Client: The target is a WLM domain-containing protein from Mortierellaceae: MSSTSSSLDLVSNFTCLTSKDNREEAMRLLKKVATMVRPIMKAHNWKVTTLAEFLTPGLLGMNTNRGWKIQLCLRYHNDENRFLPWEDILGTMLHELAHNIRGPHDAVFYKALDDLNDEYDKIVASGYTGEGFDAVGWCTGGDFGDEWD

The starting antibody Fv is: VH: QVQLVQSGAEVKETGESLNISCKVSGNSSTNNDVSWVRQMPGNGLEWMGRIHIDASRTNYRPSFQGHVTISADKSTSTAYLQWRSLKASDTAMYYCARAGIVENPQGSSADTVDIWGQGTMVTVSS VL: EIVMTQSPLTLPVTPGAPASISCRSSQSLQASEYVSILDWYLQKPGQSPQLLIYLASLRLSGVPDRFSGSGSGTDFTLKISRVEAEDVGVYYCMQEIDDIDFGQGTRLEIK

The predicted pose of the binder on its target:
């Protein structure tokens, strides 16, 4: 699969739950998360060794050792064939990235999270879609109109 | 299916170098997050550090940084623990352990340390 | 570095009796309101450690239901409802929120 290292270069490995169905979509979501938060991670000099799917009641995300491993819930606990809304998955990732700044869920943590949410909102408002960094399917070149011939 | 197979027991003298290995065998995995754990005679478990074999990234317990080197060979899925100069206090059992996806009977899944090698006994005499 | 303190360090138990092992951490292990990153391992004599419980309370598939884990924050407990001879060994709690730290171990003995 052709993938630009620059769009995914801040996350070294992606793993999905091999015991669950729809693993291609789970993997796509993890890579989309990495792509969409890349400007934030770059600005903060953050890296993630493993971005992984997990599925555990009462927990949507987990950040181990400031990015050694970030685990994200992608599915409904009580209906594992359904994926969570994109906004929830992305929001969980920003929550876990805030743990790179502050471990306990206190005022310092929530200020950091608010700042990351603001950063993300500005990135999206500027027209960032991640298309230039999405290496699967899009970066392999397309037969888009005469304008690009 | 997945097994961690460690190199054999070692009897060494103070000042000698040593390299012990931990091979991930069976069903080769793309997520090879391998820790080294020391167990001194009659004592508990002590985490030394870890390596993600595929990412070639290491994370040391600060007290072990500079005293051992953790490395890996991607092509053989093997992690290594190395001493440049052994001390008598390095006498211990050394385990490698891999993180992987675990599951309870209800299908709740997470990644944590689950598979351990058989251990490598290192004896250092003066 | 998070200090993990287990009690008791040695636990003699009559066969069939319940056992309870405490683990206390120097820092909160909470990952969410309800979930803590705390695992329990058993090292049987002459063997490598084996996972029993993960995320404080989730029993690994294949582990007998007489084992249960509970607790949150900084205080955790492993319980064995009816101790059997095969349960002999050293029990360790482990945290993985910031590096990895083990408790000093609790040796379970049959009397």
């Amino acid at each position: 699969m052709s993938s630009t290292s620059s769009s995914l270069d801040l996350v070294s490995n992606f793993t999905c739950l091999t015991s669950k169905d729809n693993r291609e979509e789970a993997m796509r979501l993890l890579k989309k998360v990495a792509t969409m938060v890349r400007p934030i991670m770059k600005a903060h000099n953050w890296k993630v060794t493993t971005l992984a799917e997990f599925l555990t009641p009462g927990l949507l995300g987990m950040n181990t050792n400031r990015g050694w491993k970030i685990q994200l819930c992608l599915r409904y606990h009580n209906d594992e064939n359904r994926f969570l809304p994109w906004e929830d998955i992305l929001g969980t990732m920003l929550h876990e990235l805030a743990h790179n700044i502050r471990g306990p869920h206190d005022a310092v943590f929530y200020k950091a999270l608010d700042d990351l949410n603001d950063e993300y909102d500005k990135i999206v408002a500027s027209g960032y879609t991640g298309e230039g960094f999405d290496a699967v399917g899009w970066c392999t070149g397309g037969d888009f109109g005469d304008e690009w011939d | 299916q997945v097994q961690l197979v460690q190199s054999g027991a070692e009897v060494k003298e103070t000042g000698e170098s040593l390299n012990i290995s931990c091979k991930v065998s069976g069903n080769s995995s793309t997520n090879n997050d391998v820790s080294w754990v020391r167990q001194m005679p009659g004592n508990g478990l002590e985490w030394m550090g870890r390596i993600h074999i595929d990412a070639s990234r290491t994370n040391y317990r600060p007290s072990f940084q500079g005293h051992v080197t953790i490395s890996a060979d991607k092509s053989t899925s093997t992690a290594y623990l190395q001493w440049r100069s052994l001390k008598a206090s390095d006498t211990a059992m050394y385990y490698c352990a891999r993180a992987g996806i675990v599951e309870n009977p209800q299908g709740s899944s997470a990644d944590t340390v689950d598979i351990w090698g058989q251990g490598t006994m290192v004896t250092v005499s003066s | 570095e998070i200090v993990m303190t287990q009690s008791p360090l040695t636990l003699p138990v009559t066969p069939g009796a319940p056992a309870s092992i405490s683990c206390r951490s120097s820092q909160s292990l909470q990952a969410s309101e309800y979930v803590s990153i705390l695992d329990w391992y058993l090292q049987k004599p002459g063997q490598s450690p084996q996972l029993l419980i993960y995320l404080a309370s989730l029993r690994l598939s294949g582990v007998p239901d007489r084992f249960s884990g509970s607790g949150s924050g900084t205080d955790f407990t492993l319980k064995i409802s009816r101790v059997e001879a095969e349960d002999v060994g050293v029990y360790y709690c482990m945290q993985e929120i910031d590096d990895i730290d083990f408790g000093q171990g609790t040796r379970l003995e049959i009397k």

How does it sit?

Consultant: All structures and outcomes here are computed, and none has been tested experimentally. Numbering runs sequentially along each chain. Heavy-chain CDR1 and CDR2 gather around target Trp68 and Thr49, while heavy-chain CDR3 reaches target Leu17 to Lys20, Phe54 to Thr56, and Lys69. The light chain covers target Gly58, Leu59, Met62 and Asn65.

Client: What happens with heavy-chain p.Arg57Gly and light-chain p.Ala31Gly?

Consultant: The mutant is predicted to bind worse. Arg57 hydrogen-bonds to target Ser12, Val48 and Thr49, and Ala31 rests against target Leu59. The glycines, lacking side chains, keep none of this.

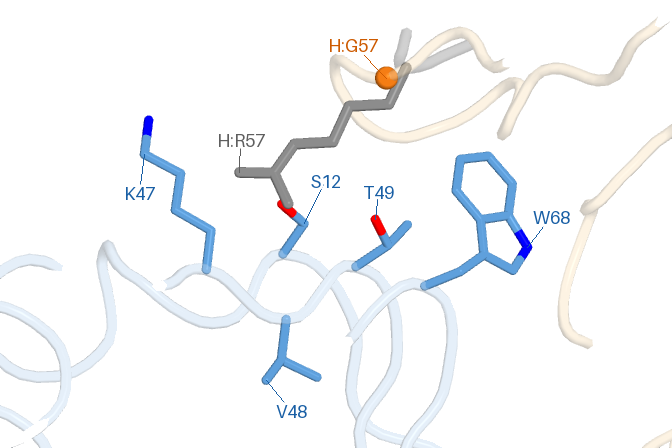
Heavy-chain p.Arg57Gly near target Ser12 and Thr49, with the old side chain gray, the new residue orange and the target blue. In every panel, a dashed line is a polar contact in that particular model; the discussion ignores those that don't recur across predictions.

Client: And heavy-chain p.Asp111Asn with light-chain p.Asp98Ser?

Consultant: That is a large predicted loss. Asp111 forms a salt bridge with target Lys69, while Asp98 only grazes target Asn65. Both charges disappear, but the mutant cannot be placed reliably, so the cause is uncertain.

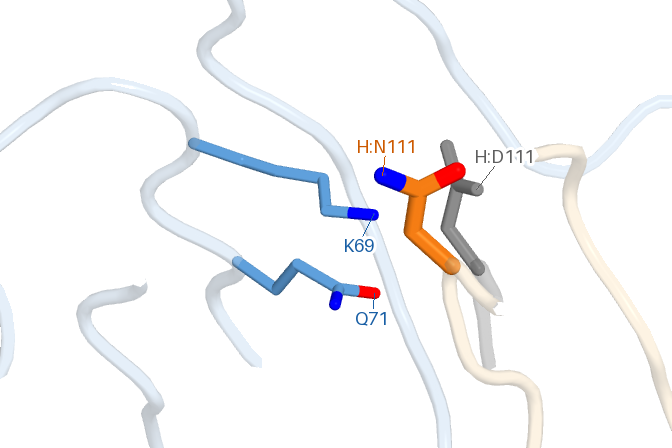
Heavy-chain p.Asp111Asn, overlaid on the earlier pose, near target Lys69 and Gln71.

Client: What about heavy-chain p.Ile101Glu and p.Ala110Trp?

Consultant: The pair is predicted to be advantageous and becomes the working design. Ala110 touches target Phe54, whereas the broad tryptophan ring also reaches target Leu59 and Gln71. Glu101 trades packing against target Leu17 for glancing contact with Leu17 to Ser19. Either mutation could be responsible.

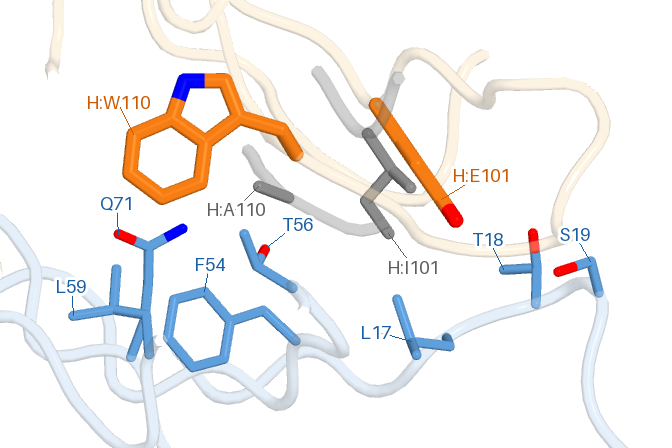
Heavy-chain p.Ala110Trp and p.Ile101Glu near target Leu17, Ser19, Phe54 and Leu59.

Client: Heavy-chain p.Gly107Glu with p.Ser108Arg?

Consultant: This scores below the working design. The backbone hydrogen bond from Gly107 to target Lys20 disappears, and Glu107 lies near target Glu80, where like charges may repel. Arg108 meets target Pro57 just as serine does.

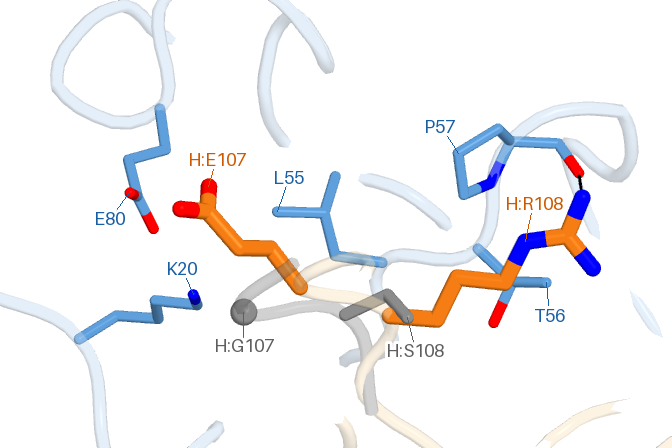
Heavy-chain p.Ser108Arg and p.Gly107Glu near target Lys20, Pro57 and Glu80.

Client: How do heavy-chain p.Arg57His and light-chain p.Ser32Leu fare?

Consultant: They are predicted to be damaging. His57 keeps the hydrogen bond to target Thr49 and adds contact with Trp68. Leu32 touches target Leu60 but cannot replace serine's hydrogen bond to the target Gly58 backbone, a possible source of the loss.

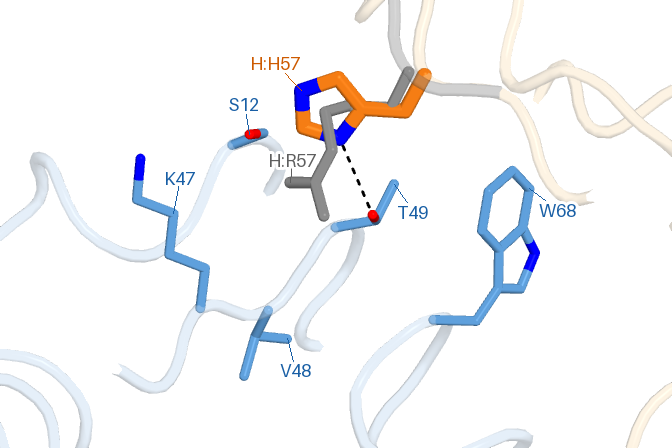
Heavy-chain p.Arg57His near target Thr49 and Trp68.

Client: Heavy-chain p.Asp111Thr and light-chain p.Val35Thr?

Consultant: The combination is predicted to be tolerated, but is not kept. Asp111 only skims target Lys69 in the working design, and Thr111 bonds to it through its backbone, so a charge here seems optional. Thr35 retains target Leu59 but loses Gly58.

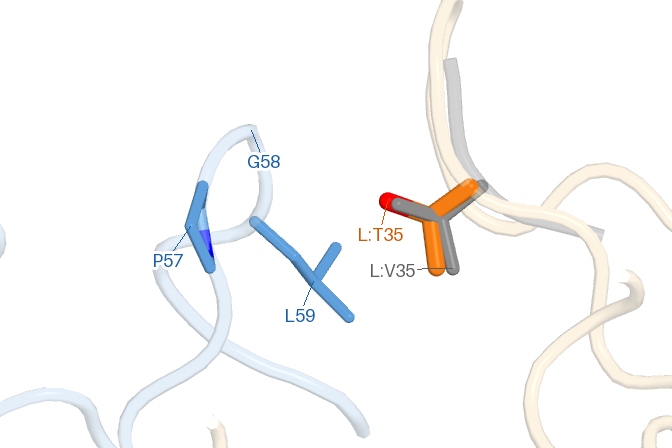
Light-chain p.Val35Thr near target Gly58 and Leu59.

Client: Suppose heavy-chain p.Ser108Asn accompanies p.Trp110Ala?

Consultant: The mutant scores level with the working design, which stays. Asn108 still meets target Pro57, while Ala110 gives up most of the ring's packing. Heavy-chain Glu101 gains a hydrogen bond to target Ser19, perhaps compensating.

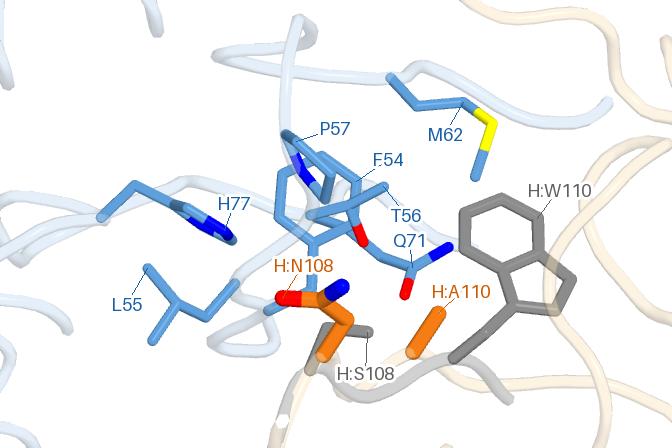
Heavy-chain p.Trp110Ala and p.Ser108Asn near target Phe54, Pro57 and Gln71.

Client: Heavy-chain p.Arg50Gln with p.Glu101Asp?

Consultant: These bring a predicted loss. Gln50 lies against target Trp68 as arginine does, though without a positive charge to attract the ring. The shorter Asp101 brushes target Leu17 but no longer Thr18 or Ser19. Either difference might matter.

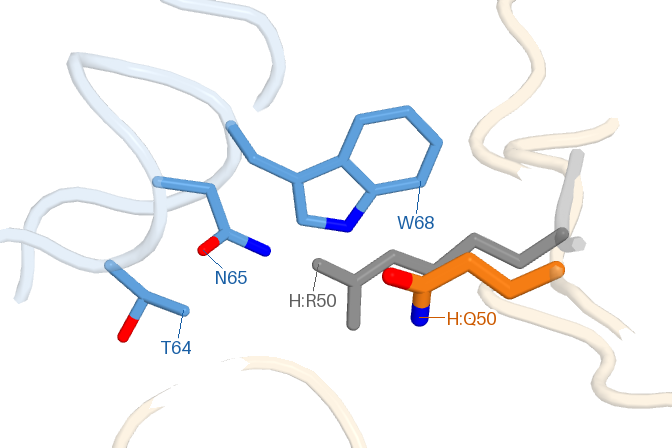
Heavy-chain p.Arg50Gln near target Asn65 and Trp68.

Client: What do heavy-chain p.Ser109Ala and p.Trp110Gly do?

Consultant: They make no predicted difference and are dropped. Ala109 keeps the backbone pairing with target Leu55 and touches Leu17, but loses the other bonds to Leu55 and Thr56. Gly110 hardly reaches target Phe54, again suggesting that the ring is dispensable.

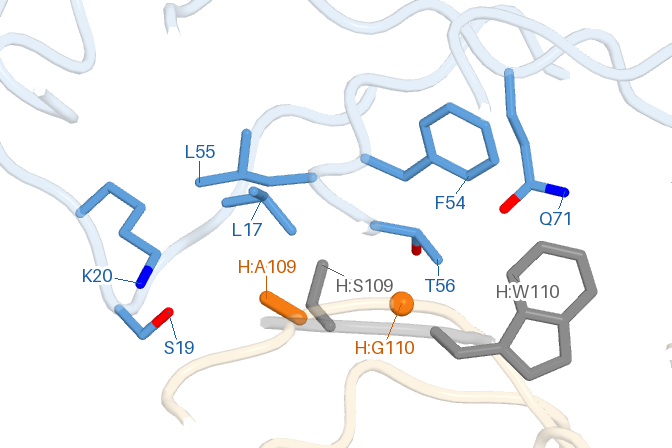
Heavy-chain p.Ser109Ala and p.Trp110Gly near target Leu17, Phe54 and Leu55.

Client: And heavy-chain p.Asp111Glu with light-chain p.Val35Ile?

Consultant: This mutant is predicted to bind better and becomes the working design. Glu111, longer than aspartate, makes a salt bridge and a backbone hydrogen bond with target Lys69. Ile35 keeps valine's contacts with target Gly58 and Leu59, and heavy-chain Glu101 now bonds to target Ser19. The individual contributions are unresolved.

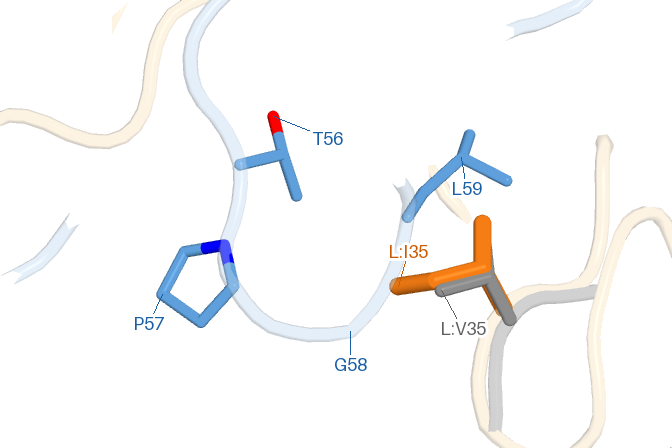
Light-chain p.Val35Ile near target Gly58 and Leu59.

Client: What about reverting with heavy-chain p.Glu101Ile and p.Trp110Ala?

Consultant: It scores far below the working design. Ile101 touches target Leu17 but cannot make glutamate's hydrogen bonds to Thr18 and Ser19, and Ala110 retains only target Phe54. Since earlier mutants tolerate losing the ring, Glu101 is the likelier explanation.

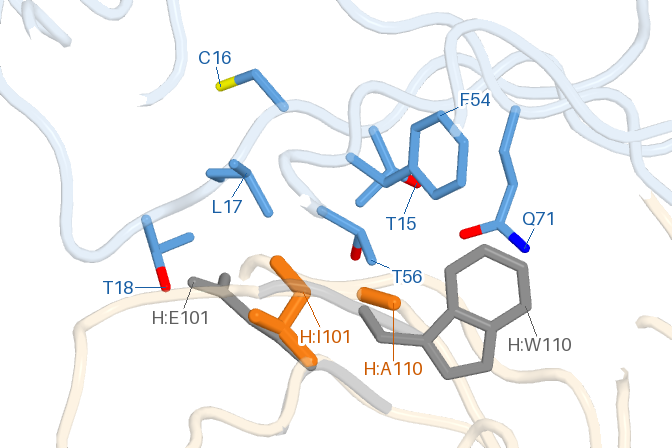
Heavy-chain p.Glu101Ile and p.Trp110Ala near target Leu17, Thr18 and Phe54.

Client: Heavy-chain p.Arg50Pro with light-chain p.Ser32Met?

Consultant: The pair is predicted to be severely damaging. Arg50's contact with target Trp68 and Ser32's bond to target Gly58 are both at stake, and proline may distort its strand. No dependable pose emerges to confirm this.

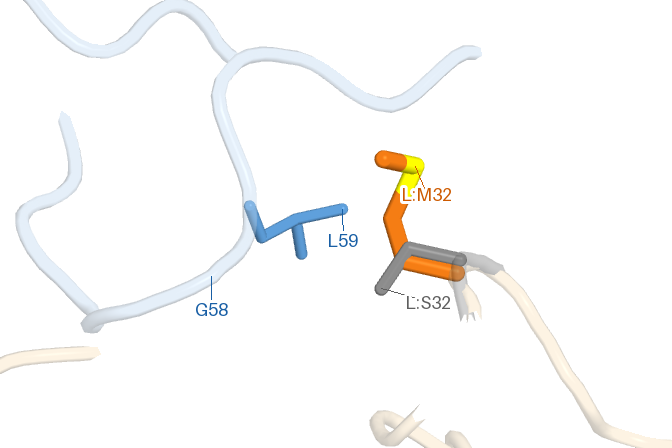
Light-chain p.Ser32Met near target Gly58 and Leu59.

Client: Heavy-chain p.Ser108Glu with light-chain p.Ile37Leu?

Consultant: That mutant is predicted to bind much worse. Glu108 makes closer contact with target Pro57, and Leu37 still meets target Met62. Light-chain Asp98 loses its hold on target Asn65, but the contacts hardly explain so large a drop.

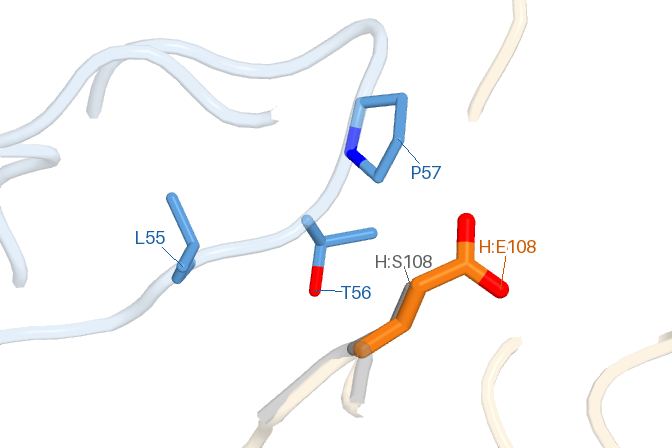
Heavy-chain p.Ser108Glu near target Thr56 and Pro57.

Client: How about heavy-chain p.Trp110Lys and light-chain p.Ala31Trp?

Consultant: They are predicted to be tolerated, without displacing the working design. Lys110's long side chain keeps target Phe54 and Met62 but loses Leu59 and Gln71. Trp31 leaves target Leu59 for Met62, Asn63 and His99 and bonds to the Gly61 backbone, possibly offsetting that.

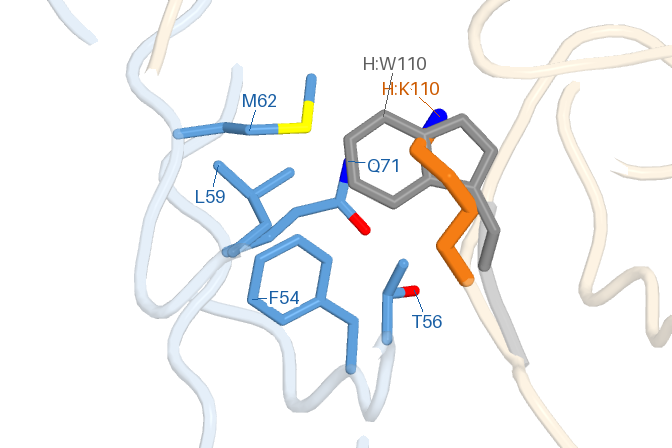
Heavy-chain p.Trp110Lys near target Phe54 and Met62.

Client: Heavy-chain p.Arg57Tyr with light-chain p.Asp98His?

Consultant: The result is a predicted loss. Arg57 hydrogen-bonds to target Thr49, and Asp98 to the target Asn65 backbone. Both replacement rings make only faint contact, so the missing bonds are a plausible cause.

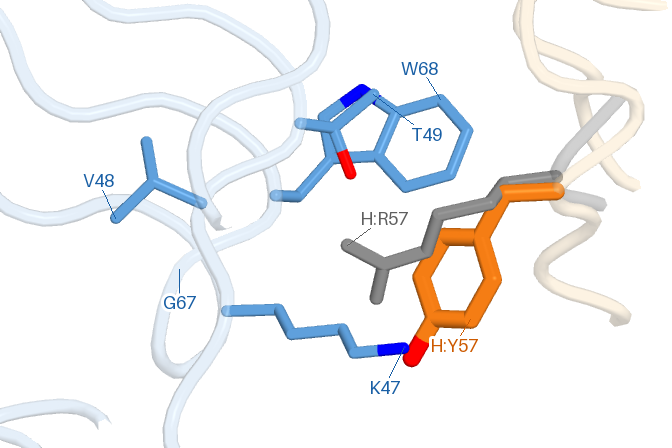
Heavy-chain p.Arg57Tyr near target Thr49 and Trp68.

Client: And light-chain p.Leu58Ile with p.Asp99Ile?

Consultant: This scores far below the working design. Position 58 loses only a marginal contact with target Thr56, but nonpolar Ile99 cannot replace aspartate's hydrogen bond to target Asn65. Heavy-chain Glu103 also loses its salt bridge with target Lys20, so the disturbance seems to spread.

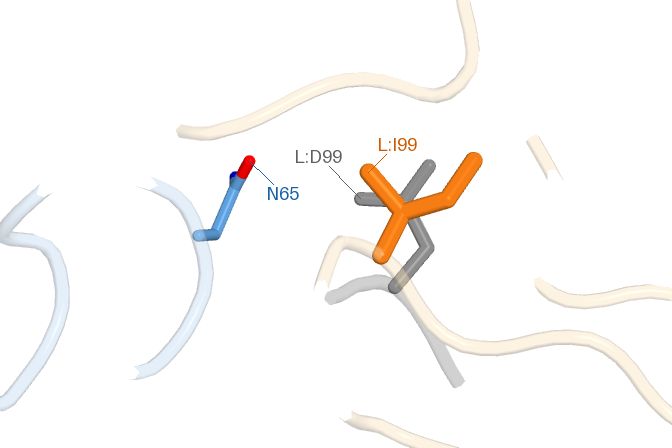
Light-chain p.Asp99Ile near target Asn65.

Client: What about heavy-chain p.Ala99Ser and p.Pro105Asp?

Consultant: They give a predicted gain and are carried forward. Neither original residue holds the target; Ser99 just brushes target Lys69, and Asp105 makes no lasting contact. Heavy-chain Arg50 and light-chain Asp99 gain bonds to target Asn65 as light-chain Asp98 lets go, so the effect may be indirect, through loop shape.

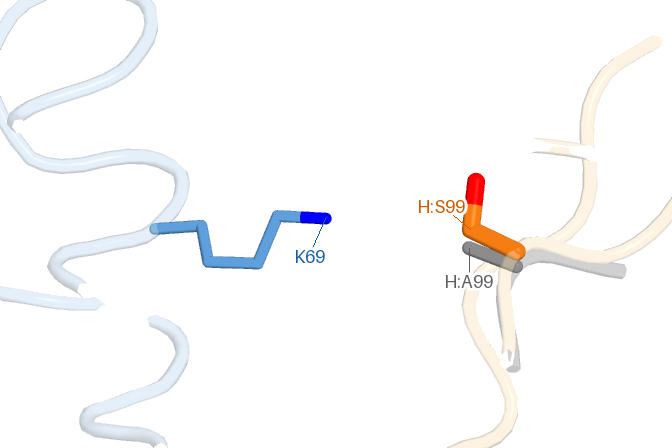
Heavy-chain p.Ala99Ser near target Lys69.

Client: Which design is best overall?

Consultant: That last mutant, which is predicted to bind far better than the start, with a confidently modelled interface. It carries heavy-chain p.Ala99Ser, p.Ile101Glu, p.Pro105Asp, p.Ala110Trp and p.Asp111Glu, plus light-chain p.Val35Ile.

Its sequence is: VH: QVQLVQSGAEVKETGESLNISCKVSGNSSTNNDVSWVRQMPGNGLEWMGRIHIDASRTNYRPSFQGHVTISADKSTSTAYLQWRSLKASDTAMYYCARSGEVENDQGSSWETVDIWGQGTMVTVSS VL: EIVMTQSPLTLPVTPGAPASISCRSSQSLQASEYISILDWYLQKPGQSPQLLIYLASLRLSGVPDRFSGSGSGTDFTLKISRVEAEDVGVYYCMQEIDDIDFGQGTRLEIK

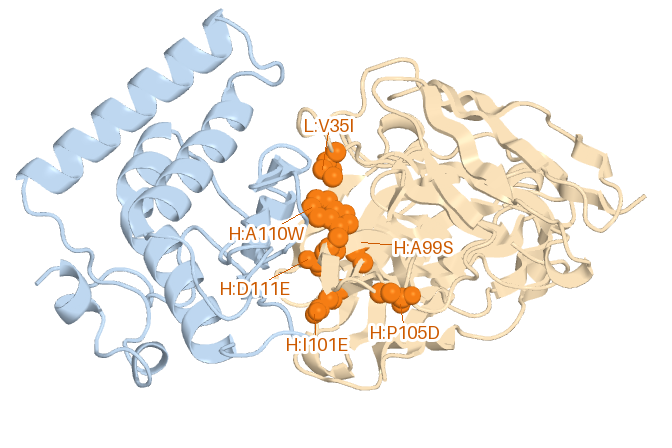
The final complex, with the target pale blue, the binder pale orange and the changed side chains as orange spheres.

Client: What does this target want from a binder?

Consultant: The mutations come in pairs, so single-position advice is inference. On the heavy chain, the predictions favor Glu101 bonding to target Thr18 and Ser19, Arg50 against target Trp68, Arg57 beside target Thr49, and Gly107 near target Lys20. Heavy-chain Asp33 and His52 also hold target Trp68 but are never varied. Heavy-chain position 110 accepts large or small residues, and Glu111 accompanies a gain, although its bridge to target Lys69 does not persist in the final model.

On the light chain, they favor a small hydrogen-bonding Ser32 at target Gly58, a branched residue at 35 against target Leu59, and aspartates at 98 and 99 near target Asn65. They argue against replacing either heavy-chain arginine, putting charged residues at heavy-chain 107 or 108, or swapping these hydrogen-bonding side chains for nonpolar ones.